How does a small protein grip a surface crowded with positive charge? The site in question, on the protein component of ribonuclease P, set that problem by mixing arginines and lysines with aromatic and aliphatic side chains. Acidic groups can pair with such charges, but water competes for both partners, and nonpolar groups help only where their shapes fit. All structures and binding outcomes here were computed, and none was measured.

The target sequence was: MLAGAHRITTGDDYKLVVRRGVRVVGPHLVTYLRRNSDGVSVRFGFIVAKNVGDAVRRNRVRRRLKAASFDLLASTRPGTDVVIRALPSATNAPWSTLHTELAEALEKFQRTSGSSPAGKTQSSIRSAR

The starting design, an 87-residue minibinder, was: HPSVFEDLVLFLGTFSLKEFQIHAKGLVEFMKKNGFISEEFFEELMKSLKSEEIRKLIYEAFEKMSEKQLDKIWDEFMKYLLEDENQ

Here is the predicted structure of the unmutated complex.
Amino acid sequence: MLAGAHRITTGDDYKLVVRRGVRVVGPHLVTYLRRNSDGVSVRFGFIVAKNVGDAVRRNRVRRRLKAASFDLLASTRPGTDVVIRALPSATNAPWSTLHTELAEALEKFQRTSGSSPAGKTQSSIRSAR
Amino acid sequence: HPSVFEDLVLFLGTFSLKEFQIHAKGLVEFMKKNGFISEEFFEELMKSLKSEEIRKLIYEAFEKMSEKQLDKIWDEFMKYLLEDENQ
Repeated sequence: MLAGAHRITTGDDYKLVVRRGVRVVGPHLVTYLRRNSDGVSVRFGFIVAKNVGDAVRRNRVRRRLKAASFDLLASTRPGTDVVIRALPSATNAPWSTLHTELAEALEKFQRTSGSSPAGKTQSSIRSAR
Repeated sequence: HPSVFEDLVLFLGTFSLKEFQIHAKGLVEFMKKNGFISEEFFEELMKSLKSEEIRKLIYEAFEKMSEKQLDKIWDEFMKYLLEDENQ
């Protein structure tokens, strides 16, 4: 179970990550990732909206994404906020597929953000555009 | 710096047309509730919710809004998207 300390809880924080974060688009998830201001917390937010399906399907997808996030928590660099938006195809994906897709988004973010000087990225489309 | 309009369009651009149409009613209702569109334009948008043009019509309305107005719409849309997560 993903504890409350590891959850994004405010709309403002969700919006900040979506607007200013690095966006990784996959076949089942759109994942937004950002270094947070405290540099310590690892937090996950979930957008599983009505376009995904009915309430039963949405609840199942949400539970699977929370479980995947909990499993990946120890391998996520401190000071990271992650917002995960489910696409409708997520309802038909195996849990292992969702887990792998999230893991790959995290790895991509940690490679690109770890190689950049503070506040300077070559492809900085995520910071200004 | 990217405007609120540009960032909002980039975010909404990750929605397919069919996904966007599911949420269009909410966006139109937020614009009307806040007084950002006329009653006449509201009625036109409500008739067009399932149209292939709905994304374009909503973006045209957004283009006429101030940064503050768009920020308000985005806040309300985010709350809408997070309804199941927060309660």

In the starting model, binder helix 1 lay against target Val18, Arg19, Tyr32 and Arg85, while helix 2 reached target Asn51. Helix 5 covered target Tyr14 and Lys15, and the acidic tail beyond it met a basic patch around target Arg62. This design served as the first reference. Each mutant was made from the current reference and replaced it only by ranking higher.

## Mutant 1

Pro2Phe with Phe11Trp ranked far lower than the reference. Binder Pro2, in the opening loop, had only grazed target Arg19 and Arg20, whereas Phe11 in helix 1 had rested against target Val18 and Tyr32. The larger indole may not have fitted there, but the mutant could not be placed reliably, and neither substitution was tested alone.

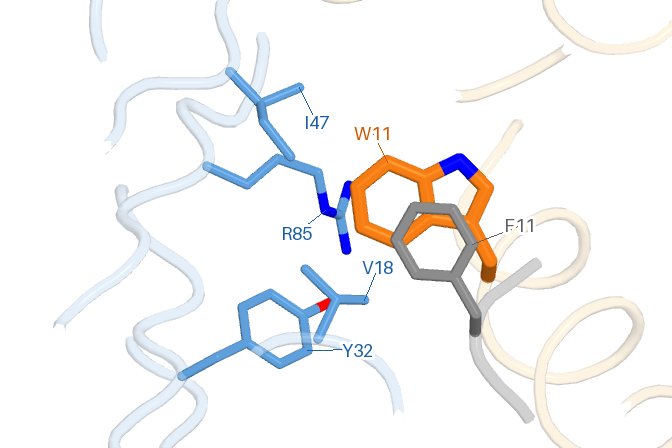
Phe11Trp is shown with the old side chain gray, the new one orange, and target Val18, Tyr32, Ile47 and Arg85 blue. In every panel, a dashed line is a polar contact in that particular model; a bond that most other predictions lack is treated as absent in the text.

## Mutant 2

With Asp7Val and Glu85Asn, computed binding went down. In binder helix 1, valine still touched target Arg19 but could not form the aspartate's salt bridge. In the tail, Asn85 gave up ion pairs with target Arg7, Arg62 and Lys66 and hydrogen-bonded to the backbone of target Phe46 and Val48. Either loss of negative charge could have been costly on so basic a surface.

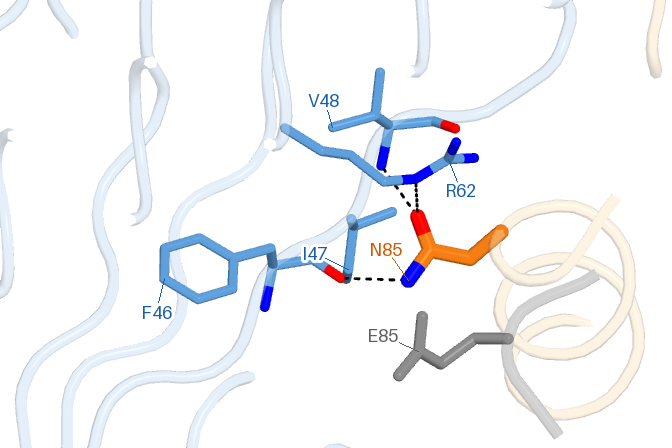
Glu85Asn appears beside target Phe46, Ile47, Val48 and Arg62, with the old binder laid onto the new pose.

## Mutant 3

Asp7Val, now paired with Asp71Glu, ranked worse. Binder position 7 again lost its salt bridge to target Arg19. The longer Glu71 in helix 5 reached both target Lys15 and Arg19, although the backbone hydrogen bond to Lys15 disappeared. Giving Arg19 a different acidic partner was apparently not enough to offset the losses.

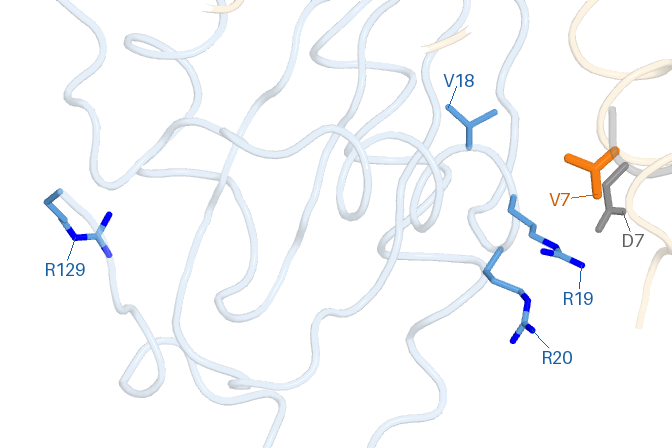
Asp7Val is drawn with target Val18, Arg19, Arg20 and Arg129.

## Mutant 4

After Glu19His and Leu82Ile, predicted affinity fell sharply. Binder Glu19 in helix 2 had hydrogen-bonded to target Asn51, and Leu82 in helix 5 had leaned on target Tyr14. One substitution removed a negative charge and the other moved a side-chain branch next to the helical backbone. With no trustworthy model of the complex, either remained a possible cause.

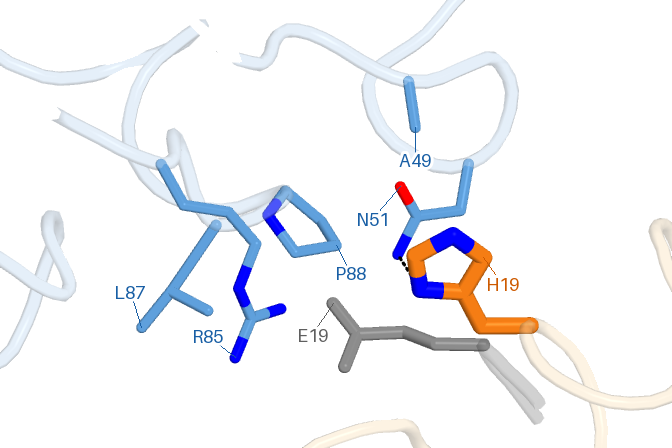
Glu19His is shown among target Ala49, Asn51, Arg85, Leu87 and Pro88.

## Mutant 5

The combination of Asp7Glu, Phe11Ala and Leu82Ile was predicted to bind much worse. Its binding geometry was uncertain, leaving only the old contacts as a guide. Glutamate kept the charge that had paired with target Arg19, and isoleucine kept the nonpolar bulk that had met target Tyr14. Alanine removed the ring covering target Val18 and Tyr32, making it a plausible but unproven culprit.

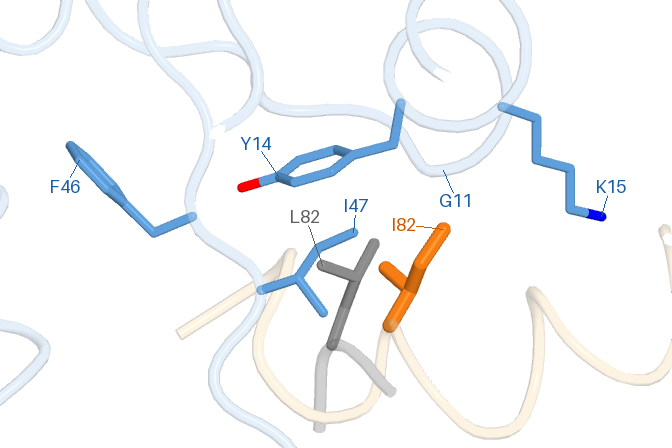
Leu82Ile appears with target Gly11, Tyr14, Lys15, Phe46 and Ile47.

## Mutant 6

Pro2Glu and Asp7Val together ranked far worse. Valine removed the binder carboxylate that had paired with target Arg19, and a new acid in the opening loop, at the fringe of the interface, did not rescue the mutant. No dependable arrangement emerged, so the contacts could not explain the size of the drop.

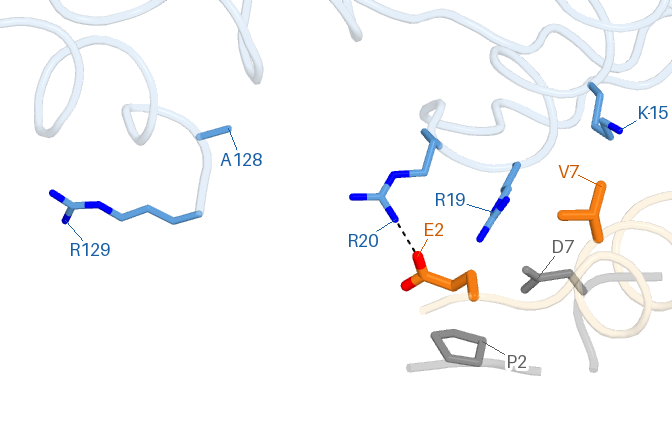
Asp7Val and Pro2Glu are drawn with target Lys15, Arg19, Arg20 and Arg129.

## Mutant 7

Asp71Pro with Asp84Leu sent computed binding steeply down. Binder Asp71 had paired with target Lys15, and Asp84 in the tail with target Arg58 and Arg62. Both charges were now gone, and proline, lacking an amide hydrogen, may also have disturbed helix 5. The modelled complex was too uncertain to settle the matter.

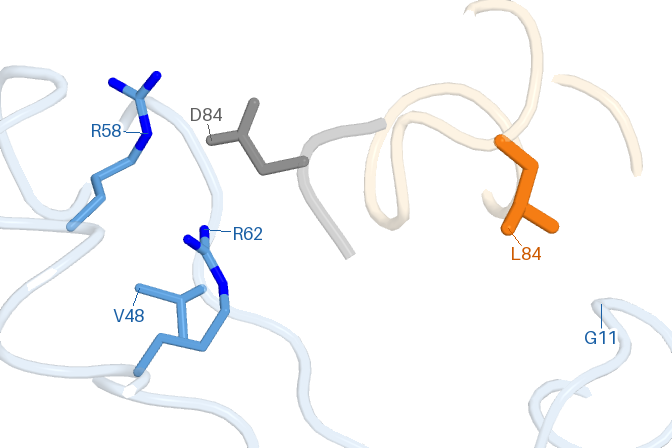
Asp84Leu is laid onto the earlier design's pose near target Val48, Arg58 and Arg62.

## Mutant 8

Val4Met, Ile22Ser and Glu85Asn ranked higher together, and this mutant became the reference. In helix 1, Met4 lay against target Arg19, which valine had scarcely reached. In helix 2, Ser22 replaced nonpolar contact with a hydrogen bond to target Asn51, while binder Glu19 left Asn51 to pair with target Arg85. The tail's Asn85 traded its salt bridges for hydrogen bonds to target Tyr14 and the backbone of Phe46.

Glu85Asn had also appeared in a lower-ranking mutant, alongside Asp7Val, so the credit belonged to the combination.

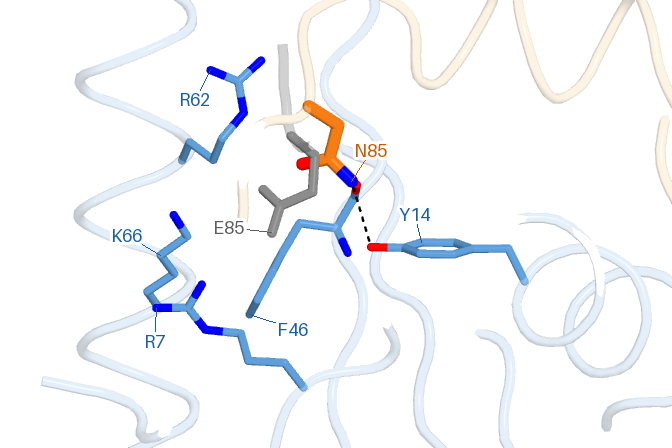
Glu85Asn is shown with target Arg7, Tyr14, Phe46, Arg62 and Lys66.

## Mutant 9

With Phe15Ala and Glu19Lys, predicted affinity fell a long way. Both binder positions had engaged target Arg85, Phe15 by packing from the loop after helix 1 and Glu19 through its salt bridge. The mutant found no convincing placement. Losing the ring and bringing a positive charge toward the arginine could each have contributed.

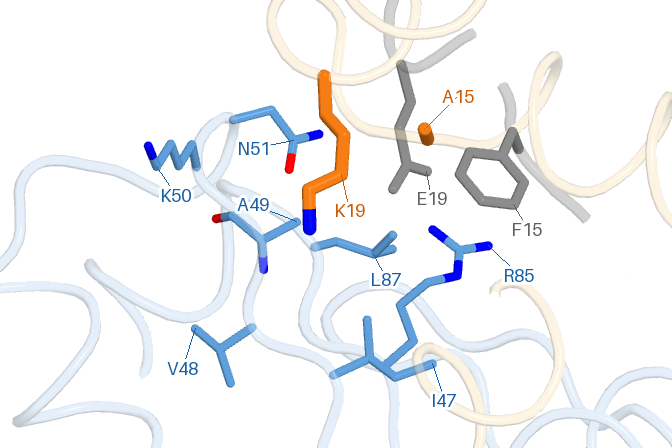
Glu19Lys and Phe15Ala are laid onto the earlier design's pose beside target Ile47, Asn51, Arg85 and Leu87.

## Mutant 10

Thr14Arg plus Asn85Val ranked much lower. Binder Thr14 in helix 1 had nestled among target Arg23, Val25, Val30 and Tyr32, hydrogen-bonding to Tyr32 and Arg85. Arginine was probably too long and too positive for that niche, while valine could not supply the tail asparagine's side-chain hydrogen bonds. No reliable structure was available to check either idea.

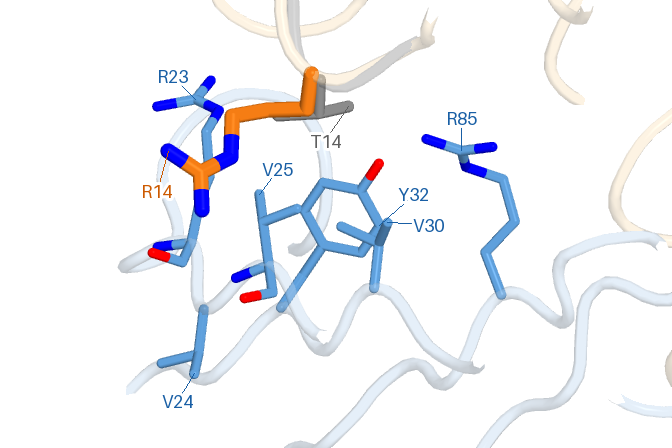
Thr14Arg is overlaid on the earlier design's pose among target Arg23, Val25, Val30, Tyr32 and Arg85.

## Mutant 11

The mutant carrying Met4Arg, Phe11Ala and Asp75Tyr was predicted to bind far worse. It put a positive charge where methionine had touched target Arg19, stripped the ring from target Val18 and Tyr32, and removed a helix 5 acid that had paired with target Lys15. Its position on the target was unresolved, and the effects could not be separated.

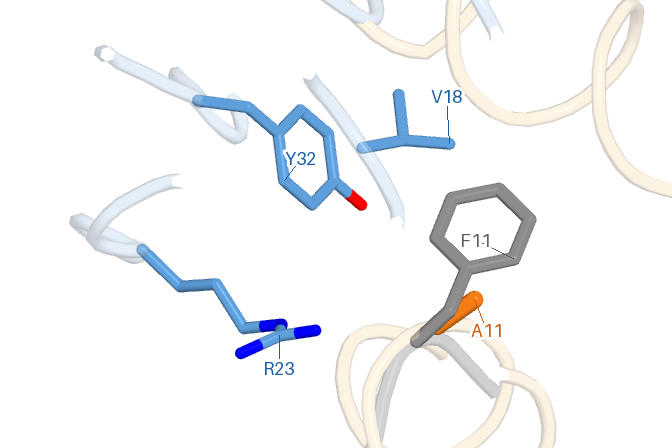
Phe11Ala is laid onto the earlier design's pose with target Val18, Arg23 and Tyr32.

## Mutant 12

Phe11Tyr, Phe15Leu and Gln87Asp brought computed binding down heavily. Tyrosine added a hydroxyl to the ring that had faced target Val18 and Tyr32, and leucine replaced the flat surface beside target Arg85. The binder's terminal Gln87 had made a backbone hydrogen bond to target Arg7. The phenylalanine sites may have been particular about shape and polarity, though no credible complex showed this.

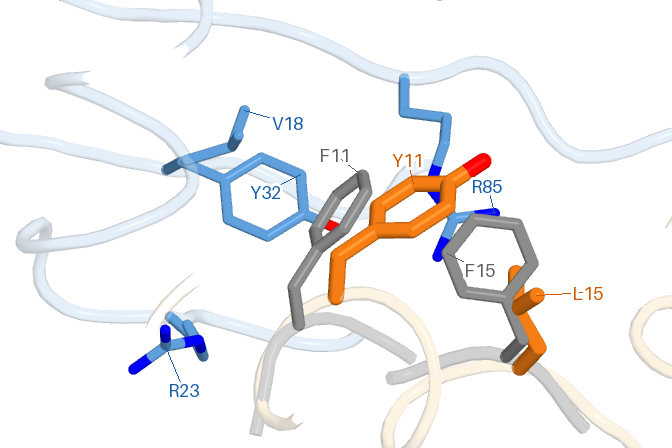
Phe11Tyr and Phe15Leu are overlaid on the earlier design's pose near target Val18, Arg23, Tyr32 and Arg85.

## Mutant 13

With Leu10Glu and Phe30Ile, predicted affinity rose, and both substitutions passed into the reference. In helix 1, Leu10 had merely brushed target Arg23, whereas Glu10 lay against target Arg129. Binder position 30 in helix 2 made no lasting target contact in either form. Meanwhile, the tail lost salt bridges to target Lys50, Arg58 and Arg62, so the contacts did not readily explain the gain.

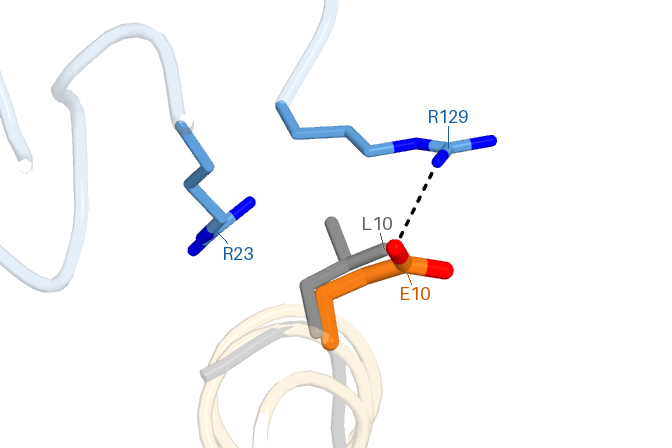
Leu10Glu appears with target Arg23 and Arg129.

## Mutant 14

Asp7Val with Asp84Glu ranked far lower. Binder Val7 stayed against target Arg19 but forfeited salt bridges to Arg19 and Arg20. In the tail, Glu84 added contact with target Ala49 and a hydrogen bond to the backbone of Lys50. Every mutant containing Asp7Val had ranked lower, whatever its partner, which suggested that this charge mattered even though it was never removed alone.

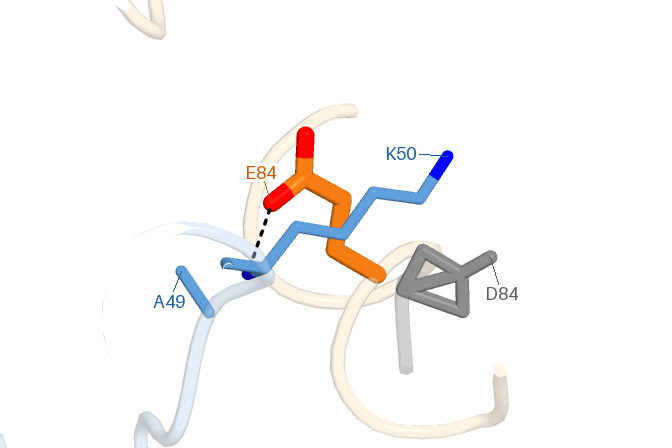
Asp84Glu is drawn beside target Ala49 and Lys50.

## Mutant 15

Glu19Pro and Leu82Ala gave a binder predicted to bind much worse. Proline removed the acid paired with target Arg85 and may have strained helix 2, while alanine was probably too short to replace leucine against target Tyr14. The prediction offered no firm picture of the new interface.

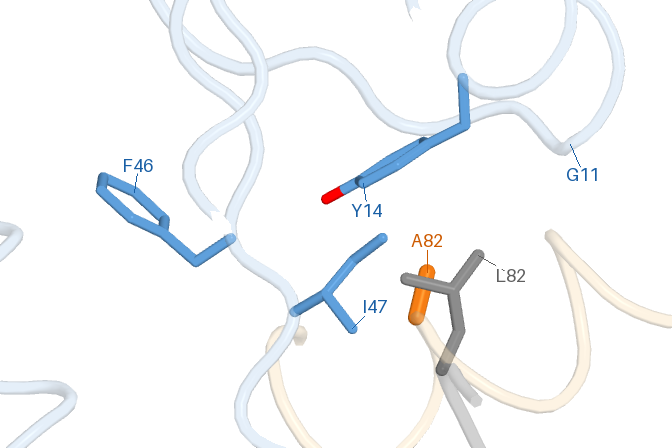
Leu82Ala is shown with target Gly11, Tyr14, Phe46 and Ile47.

## Mutant 16

For Met4Tyr with Asp75Gln, computed binding went far down. Binder Tyr4 kept the contact with target Arg19 and added a hydrogen bond to it. Gln75 escaped the like charge of target Asp12, but it lost the salt bridge to target Lys15 and hardly reached that residue. The ion pair may have outweighed the repulsion, although a cost from tyrosine could not be excluded.

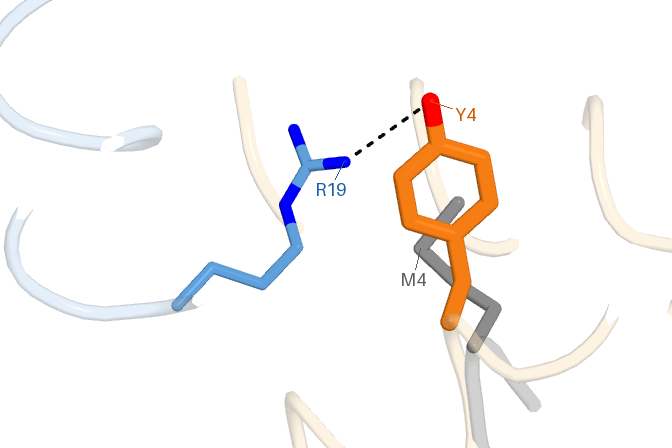
Met4Tyr appears next to target Arg19.

## Mutant 17

Glu10Gln with Trp74Phe ranked better and became the reference. In helix 5, the smaller Phe74 retained tryptophan's contacts with target Lys15 and Arg19 and also reached Val18. A phenyl ring plausibly suited this patch, formed by a valine and the hydrocarbon stems of basic side chains. Binder Gln10 left target Arg129 and only skimmed Arg23, while binder Asp84 regained its salt bridge to target Arg58. Neither substitution could be credited alone.

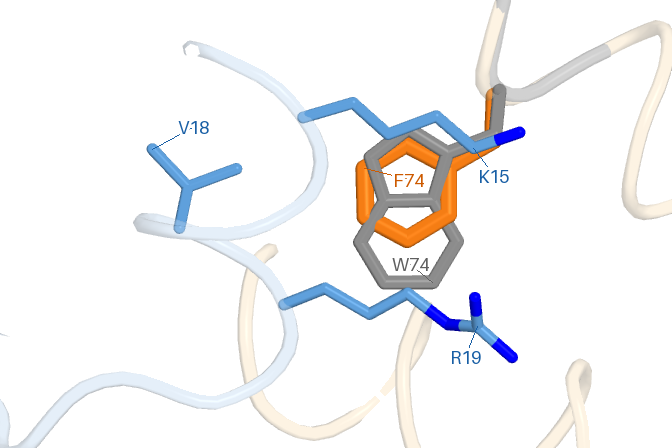
Trp74Phe is drawn with target Lys15, Val18 and Arg19.

## Mutant 18

After Phe15Glu and Met78Ile, predicted affinity fell steeply. Binder Glu15 formed a salt bridge with target Arg85, but binder Glu19 lost its own, and Thr14 lost its backbone hydrogen bond to that arginine and its hydrogen bond to target Tyr32. The new ion pair seemed to displace existing interactions. In helix 5, Ile78 touched only target Lys15, where flexible methionine had also spanned Tyr14 and Val18.

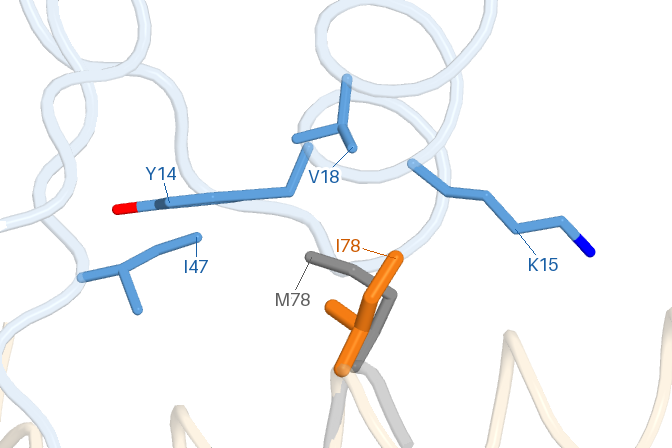
Met78Ile is shown among target Tyr14, Lys15, Val18 and Ile47.

## What the predictions favored

The best design overall was mutant 17, which ranked far higher than the start. It differed from that design by Val4Met, Leu10Gln, Ile22Ser, Phe30Ile, Trp74Phe and Glu85Asn.

Its sequence was: HPSMFEDLVQFLGTFSLKEFQSHAKGLVEIMKKNGFISEEFFEELMKSLKSEEIRKLIYEAFEKMSEKQLDKIFDEFMKYLLEDNNQ

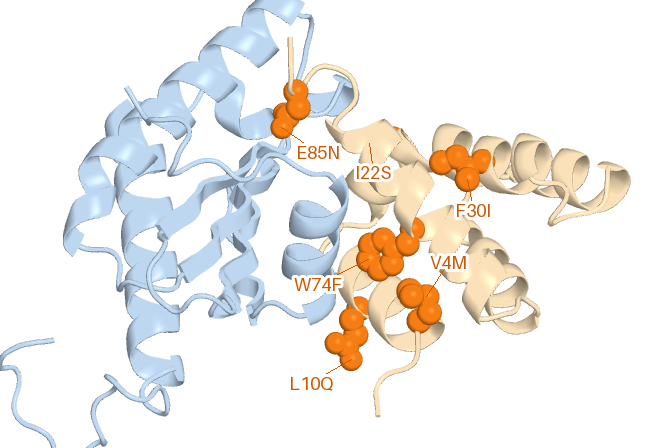
The whole final complex shows the target in pale blue and the binder in pale orange, with side chains that differ from the start as orange spheres.

Because substitutions always came in groups, preferences at single positions remained inferences. The predictions favored a well-fitted nonpolar center, with binder Phe11 on target Val18 and Tyr32, and binder Phe74, Met78 and Leu82 along the target helix from Tyr14 to Arg19. Binder Met4 added further cover for Arg19.

Around that center they favored acids facing particular charges: binder Asp7 at target Arg19 and Arg20, binder Asp71 and Asp75 at target Lys15, and binder Glu19, supported by the Phe15 ring, at target Arg85. Compact polar side chains supplied hydrogen bonds, from binder Thr14 to target Tyr32 and Arg85, Ser22 to target Asn51, and Asn85 to target Tyr14 and Phe46. The tail's salt bridges appeared more negotiable, since some vanished in higher-ranking mutants.

The predictions argued against combinations that replaced binder Phe11 or Phe15, removed the acids at positions 7, 19 or 75, crowded position 14, reshaped positions 78 or 82, put proline in a contacting helix, or pointed positive charge at the target's arginines.